# A minibinder at the loops of laminin gamma-1

A leucine sits on a loop of the target, a greasy side chain right beside a charged arginine. It belongs to the laminin IV type A domain of zebrafish laminin subunit gamma-1, and facing it is an 86-residue helical minibinder. Every structure and outcome here is computed rather than measured.

Target sequence: RDDEGWKGKQRDDSSVPVQWSPSSGEISLISEDYFPIYFVAPDKFLHNQLLSYGQNLTLNFRIQRHDARLSAEDVVLEGSGLRVAVPLIAQGNSYPGEETQTFVFRLHDTTDYPWRPTIKHADFQKLLYNLTSIMIRGTYSAQSAGYLDNVSLVTARRGPGTPARWVEK

Starting binder: MKKLKATKEDIRELIKEFKKLAKEKGYKIIYKGLKMAEERIDSESAEEAAEELKQIVLVLEYVYDKRLGEKFIEILKKKFGEGFFN

Here is the predicted structure of the unmutated complex.
Amino acid sequence: RDDEGWKGKQRDDSSVPVQWSPSSGEISLISEDYFPIYFVAPDKFLHNQLLSYGQNLTLNFRIQRHDARLSAEDVVLEGSGLRVAVPLIAQGNSYPGEETQTFVFRLHDTTDYPWRPTIKHADFQKLLYNLTSIMIRGTYSAQSAGYLDNVSLVTARRGPGTPARWVEK
Amino acid sequence: MKKLKATKEDIRELIKEFKKLAKEKGYKIIYKGLKMAEERIDSESAEEAAEELKQIVLVLEYVYDKRLGEKFIEILKKKFGEGFFN
């Protein structure tokens, strides 16, 4: 088992490898300072993901220590020249902690989800039609680690397109 | 852009005020974030502390209470400059 193409992205835009745990199946990022490092999704999750509009992006995440900083841009989507972001605690999720939690983000432009900036339905669909980046913040404090697993893009139904690429089930 | 005018003591006072209101309104996650920001302020620069407070207030506005978040944003703009959130 390996990192399956996931990379880390530092604030200087440089790419770094993620760590992989064969015993847990998790990937991780480790930070020495307070600057965030993001997990960057592999090509399998990108391109035309319009079938996931109105469906969920789901991920399992935990941190090494119970001192995570809050941040407003924890999951970042880019596509068709558009960019939106959302904090992990959207939808009343708990503060990230040492125990793995499932975080769920509806891929929709409704006011019930704080994807920012607010964009119209057509633009959210346009973003997903040519998805070029999914980033998930991995580090939340100095000298600490974040652990990611089970990233899944749910699709509305089977169609001629490709299903969500990293689905362990 | 002007350099940050507020001192760490100014930031600490704002955190205490925002923390009190978050507790009164029952915003447990915002309260916890502000408490942790208060606990680490002495080990950070004023700029790092201000940035942490900015993120907490944005999460409050985005997720819990748009109106209260907007009030805190305006307070921070007045203290740190109109471009603080740019």

Each trial makes one or two swaps in the incumbent, the best binder so far. Target residues are marked as such, and all others are the binder's.

## Helix 3 opposite the target's prolines and Ile89

Trial 1. Is tyrosine 62 to isoleucine expected to enhance or reduce affinity?

Prediction: Enhance it, and the swap is kept. Tyr62 rests against target Ala72 and Arg116. Ile62 keeps the arginine and trades the alanine for target Pro87 and Pro114. A compact, branched hydrocarbon may suit those nonpolar rings better.

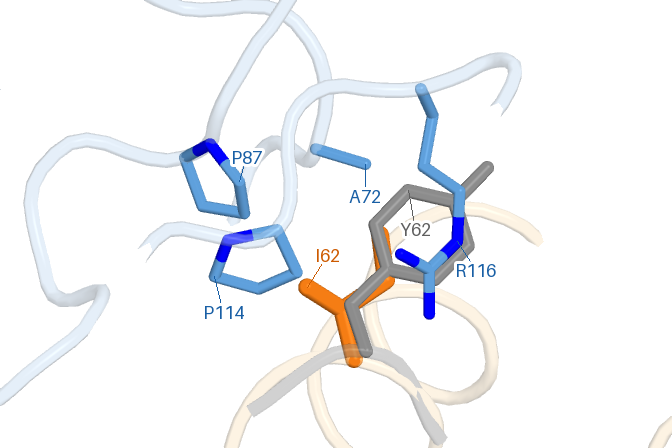
Tyrosine 62 (gray, old) to isoleucine (orange, new), with target Ala72, Pro87, Pro114 and Arg116 in blue. In every panel, a dashed line is a polar contact in that particular model; only those that persist from model to model count as bonds in the text.

Trial 2. Is tyrosine 64 to leucine worth making?

Prediction: Probably not, as binding seems likely to fall. Tyr64 leans on target Ile89, whereas Leu64 finds no lasting partner. Spanning that gap may take an aromatic ring.

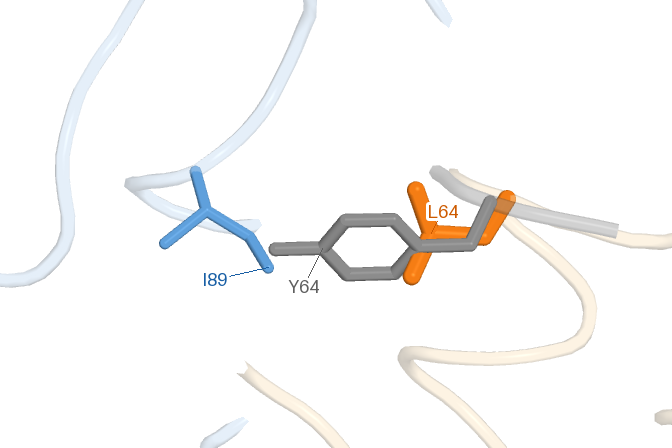
Tyrosine 64 to leucine, beside target Ile89.

Trial 3. Does the binder attach better with isoleucine 29 to valine and isoleucine 62 to glutamate?

Prediction: No, it attaches less well. On helix 2, Val29 keeps target Leu70 but loses target Tyr95. Glu62 forms a salt bridge with target Arg116 and gives up target Pro114. The charge pair apparently cannot repay the lost packing.

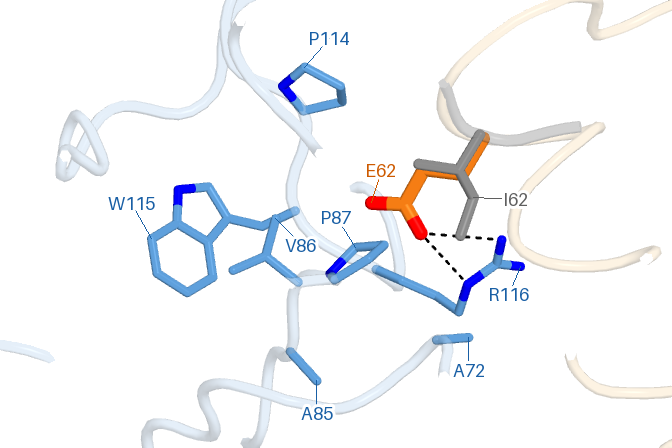
Isoleucine 62 to glutamate, with target residues including Pro87, Pro114 and Arg116.

Trial 4. Does the valine 59 to tyrosine variant bind more strongly?

Prediction: No, it appears to bind far more weakly. Val59 touches target Ser71, Ala72 and Ile89. Tyr59 meets target Leu70, Pro87 and Ile89, and the whole binder shifts, suggesting that the ring is too bulky here.

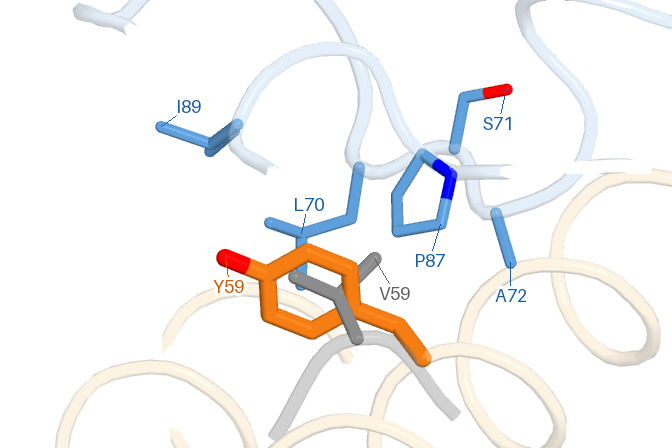
Valine 59 to tyrosine, among target Leu70, Ser71, Ala72, Pro87 and Ile89.

## The target's Leu70 loop and Arg116

Trial 5. Is glutamine 55 to serine, with leucine 58 to tyrosine, an upgrade on the incumbent?

Prediction: No, a downgrade. On helix 3, Gln55 sits against target Ser71 and hydrogen-bonds to the backbone of target Ala72, a residue Leu58 also touches. Both replacements only graze this loop. Serine is probably too short to make the bond.

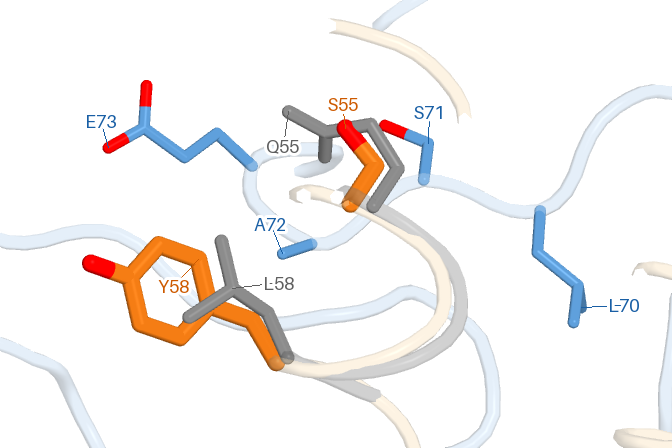
Glutamine 55 to serine and leucine 58 to tyrosine, facing target Leu70 through Glu73.

Trial 6. What do glutamine 55 to glutamate and isoleucine 56 to asparagine do to affinity?

Prediction: They lower it sharply. Glu55 preserves glutamine's contacts, and Asn56 still meets target Leu70, though Arg40 loses a hydrogen bond to the backbone of target Asp67. A polar amide is plausibly a poor substitute for isoleucine against a leucine.

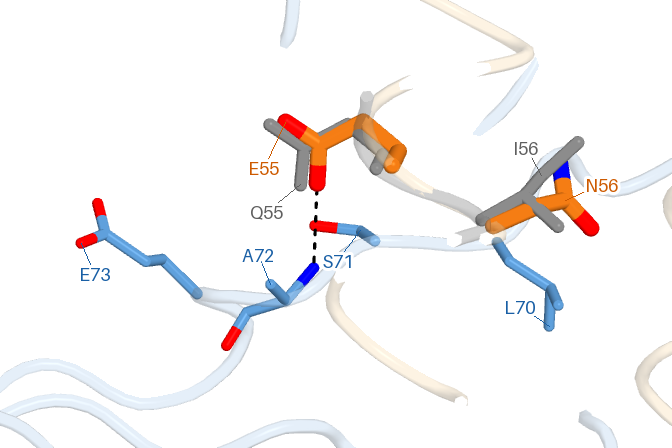
Glutamine 55 to glutamate and isoleucine 56 to asparagine, facing target Leu70 through Glu73.

Trial 7. Should glutamate 61 to lysine, with phenylalanine 72 to glutamate, enhance or reduce affinity?

Prediction: Reduce it. Lys61 forfeits a salt bridge to target Arg116. Position 72, on helix 4, has no regular target contact in either form, so any cost there may come through the binder's own fold.

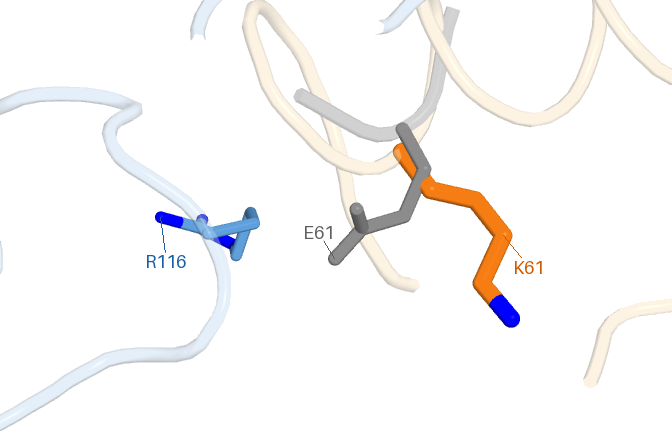
Glutamate 61 to lysine, with target Arg116.

Trial 8. Are glutamate 52 to glutamine and valine 59 to leucine worth making?

Prediction: Probably, yes. Binding improves slightly, and both swaps carry forward. On helix 3, Gln52 stays against target Arg69, exchanging the salt bridge for a hydrogen bond to the backbone of target Leu70. Leu59 keeps target Ala72 and trades target Ser71 and Ile89 for Leu70 and Pro87. Either change could explain the gain.

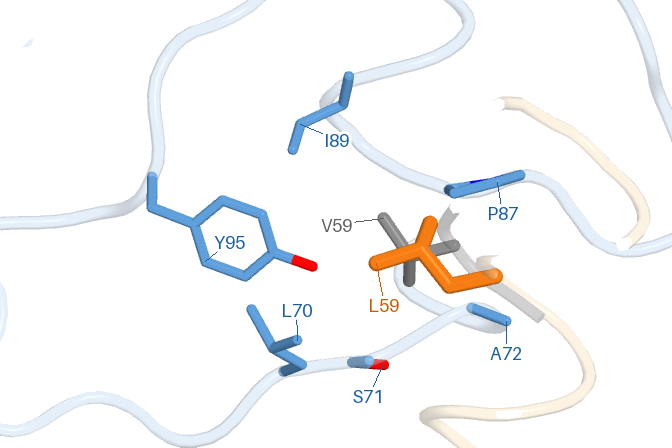
Valine 59 to leucine, with target residues including Leu70, Ala72, Pro87 and Ile89.

Trial 9. Does the binder attach better after glutamine 55 to glutamate and tyrosine 64 to phenylalanine?

Prediction: Yes, slightly, making this the incumbent. Glu55 retains the backbone bond to target Ala72, drops a hydrogen bond to target Glu73 and picks up target Ser71. Phe64 settles against target Ile89, which Tyr64 only brushes in the preceding design. Since Glu55 is tolerated here, Asn56 looks the likelier culprit in trial 6.

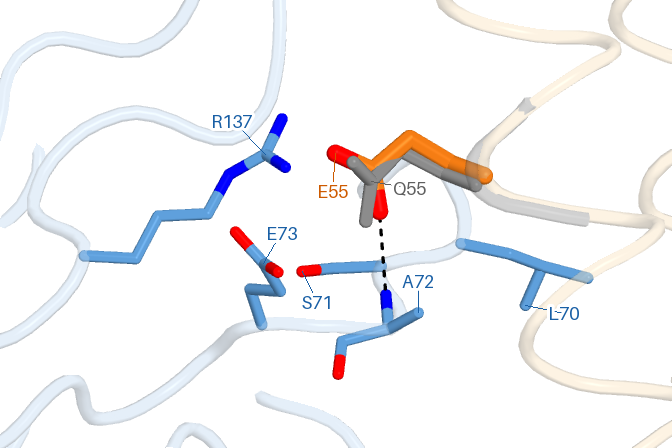
Glutamine 55 to glutamate, with target Leu70 through Glu73 and Arg137.

Trial 10. Does a variant with glutamate 55 to lysine and glutamate 61 to aspartate bind more strongly?

Prediction: No, it appears to bind far more weakly. The two glutamates hold target Ser71, Ala72 and Arg116. Reversing one charge and shortening the other side chain may loosen both holds, but the variant cannot be placed reliably enough to read its contacts.

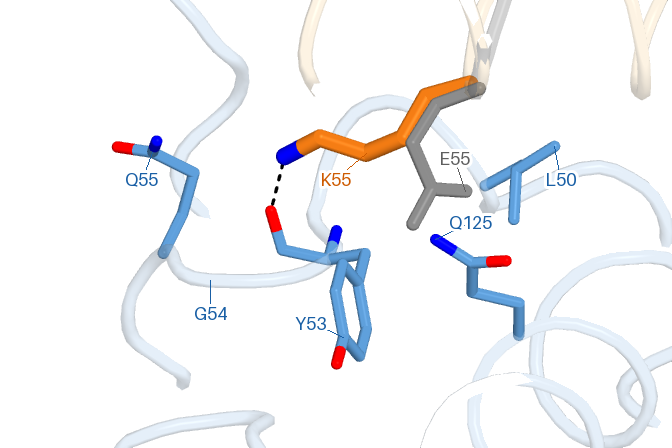
Glutamate 55 to lysine, with the old binder overlaid on the new pose and target Leu50, Tyr53, Gly54, Gln55 and Gln125 drawn.

Trial 11. Is glutamate 47 to aspartate, with leucine 58 to methionine, an upgrade?

Prediction: No, a sideways move, so the incumbent stays. On helix 3, the shorter Asp47 loses a salt bridge to target Arg11 and most of its contact with target Phe35. Met58 keeps target Ala72 and adds target Glu73. The effects may cancel, or both may be small.

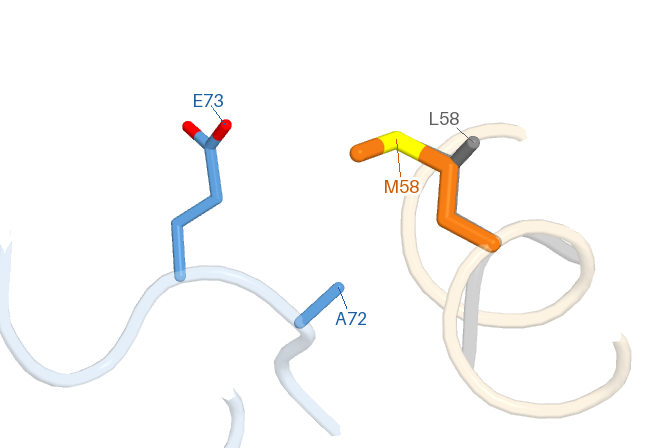
Leucine 58 to methionine, beside target Ala72 and Glu73.

Trial 12. What do isoleucine 30 to phenylalanine and glutamate 55 to tyrosine do to affinity?

Prediction: They lower it greatly. Position 30, on helix 2, only skims target Leu70 either way, but neighboring Ile29 loses that leucine. Tyr55 hydrogen-bonds to target Glu73 instead of the backbone of target Ala72, possibly a poor exchange.

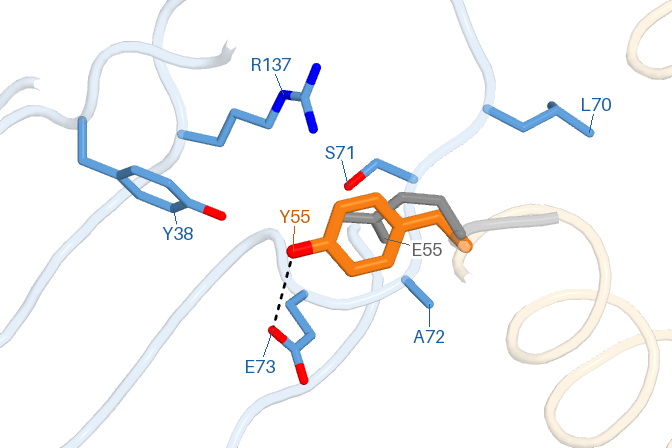
Glutamate 55 to tyrosine, with target residues including Ser71, Ala72 and Glu73.

## Around target Arg69

Trial 13. Is glutamine 52 to glutamate, with glutamate 61 to leucine, expected to enhance or reduce affinity?

Prediction: Reduce it. Glu52 restores a salt bridge to target Arg69 but loses the backbone bond to target Leu70, while Glu44 loses its own bridge to that arginine. Uncharged Leu61 cannot pair with target Arg116. The lost polar links may outweigh the new ones.

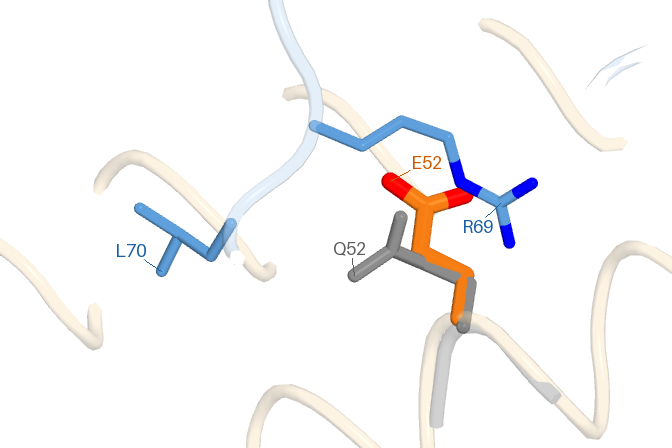
Glutamine 52 to glutamate, beside target Arg69 and Leu70.

Trial 14. Are glutamate 44 to methionine and glutamate 61 to lysine worth making?

Prediction: Not for binding, which stays about level, so neither is kept. Met44, in a binder loop, still touches target Tyr34, but the salt bridges to target Arg69 and Arg116 both go. They seem dispensable here, which casts suspicion on Glu72 in trial 7.

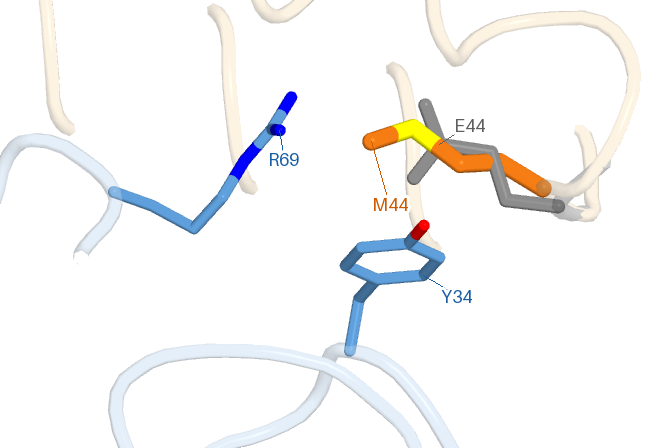
Glutamate 44 to methionine, with target Tyr34 and Arg69.

Trial 15. Does the binder attach better after methionine 36 to leucine?

Prediction: No, it attaches far less well. From helix 2, Met36 lies against target Asp67 and Arg69, while Leu36 reaches only the aspartate. Val63 also loses target Ile89. Methionine's long, flexible chain may follow the loop in a way branched leucine cannot.

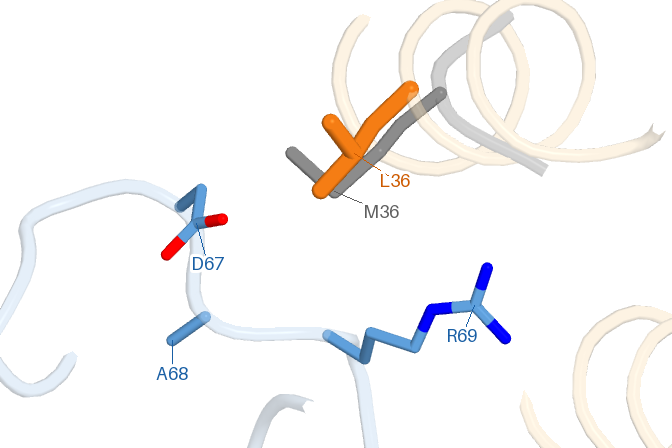
Methionine 36 to leucine, beside target Asp67, Ala68 and Arg69.

## Facing target Ser71 and Ala72

Trial 16. Does a variant with glutamate 55 to threonine and glutamate 61 to tyrosine bind more strongly?

Prediction: No, it appears weaker. Thr55 touches target Ser71 but misses the backbone bond to target Ala72, probably for lack of reach. Tyr61 loses the link to target Arg116, and the binder changes position.

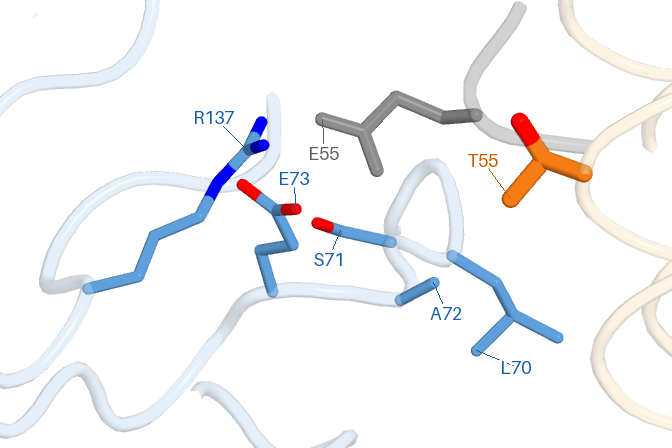
Glutamate 55 to threonine, with target Leu70 through Glu73 and Arg137.

Trial 17. Is isoleucine 29 to methionine, with glutamate 55 to methionine, an upgrade?

Prediction: No, a downgrade. Met29 keeps target Leu70 and adds target Tyr95. Met55 spreads over target Ser71, Ala72 and Glu73 without the backbone hydrogen bond, which extra packing may not replace.

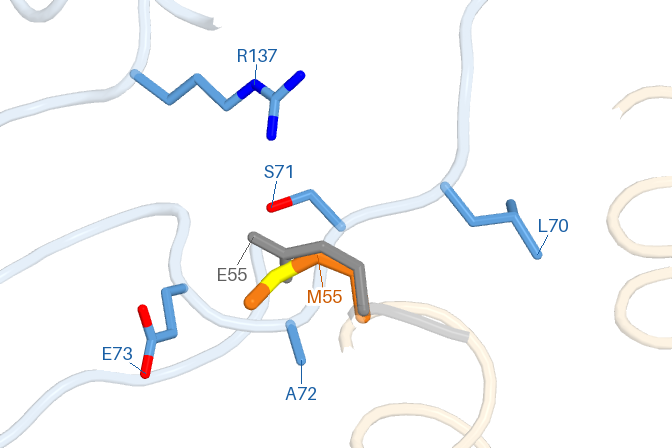
Glutamate 55 to methionine, with target Leu70 through Glu73 and Arg137.

## The whole interface

The best design is the incumbent from trial 9, carrying Gln52, Glu55, Leu59, Ile62 and Phe64. Its predicted binding is far better than that of the starting binder, and its interface is modeled with confidence.

Final binder: MKKLKATKEDIRELIKEFKKLAKEKGYKIIYKGLKMAEERIDSESAEEAAEQLKEIVLLLEIVFDKRLGEKFIEILKKKFGEGFFN

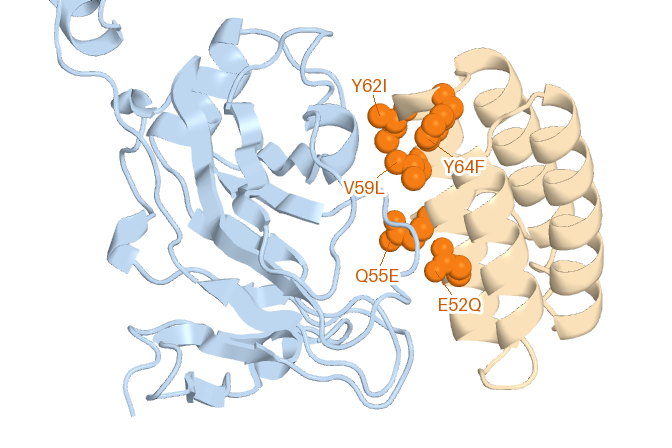
The final complex, with the target pale blue, the binder pale orange and side chains that differ from the start as orange spheres.

The predictions favor a nonpolar core of well-sized side chains. Ile29, Ile56 and Leu59 surround target Leu70, Ile62 meets target Pro87 and Pro114, and Val63 and an aromatic residue at 64 cover target Ile89. Single swaps give the clearest advice: prefer isoleucine to tyrosine at 62, keep methionine at 36, and avoid tyrosine at 59.

Along the target's Leu70 loop, they favor polar side chains that reach the backbone: glutamine at 52, and glutamate or glutamine at 55. Every other residue tried at 55 comes with weaker predicted binding, as do polar residues at 56 and 62, though always alongside a second swap.

Glutamates at 44, 47 and 61 pair with target arginines, but each bridge is absent from some variant with little predicted cost. For this target, the predictions favor securing close packing and backbone hydrogen bonds before adding charge pairs.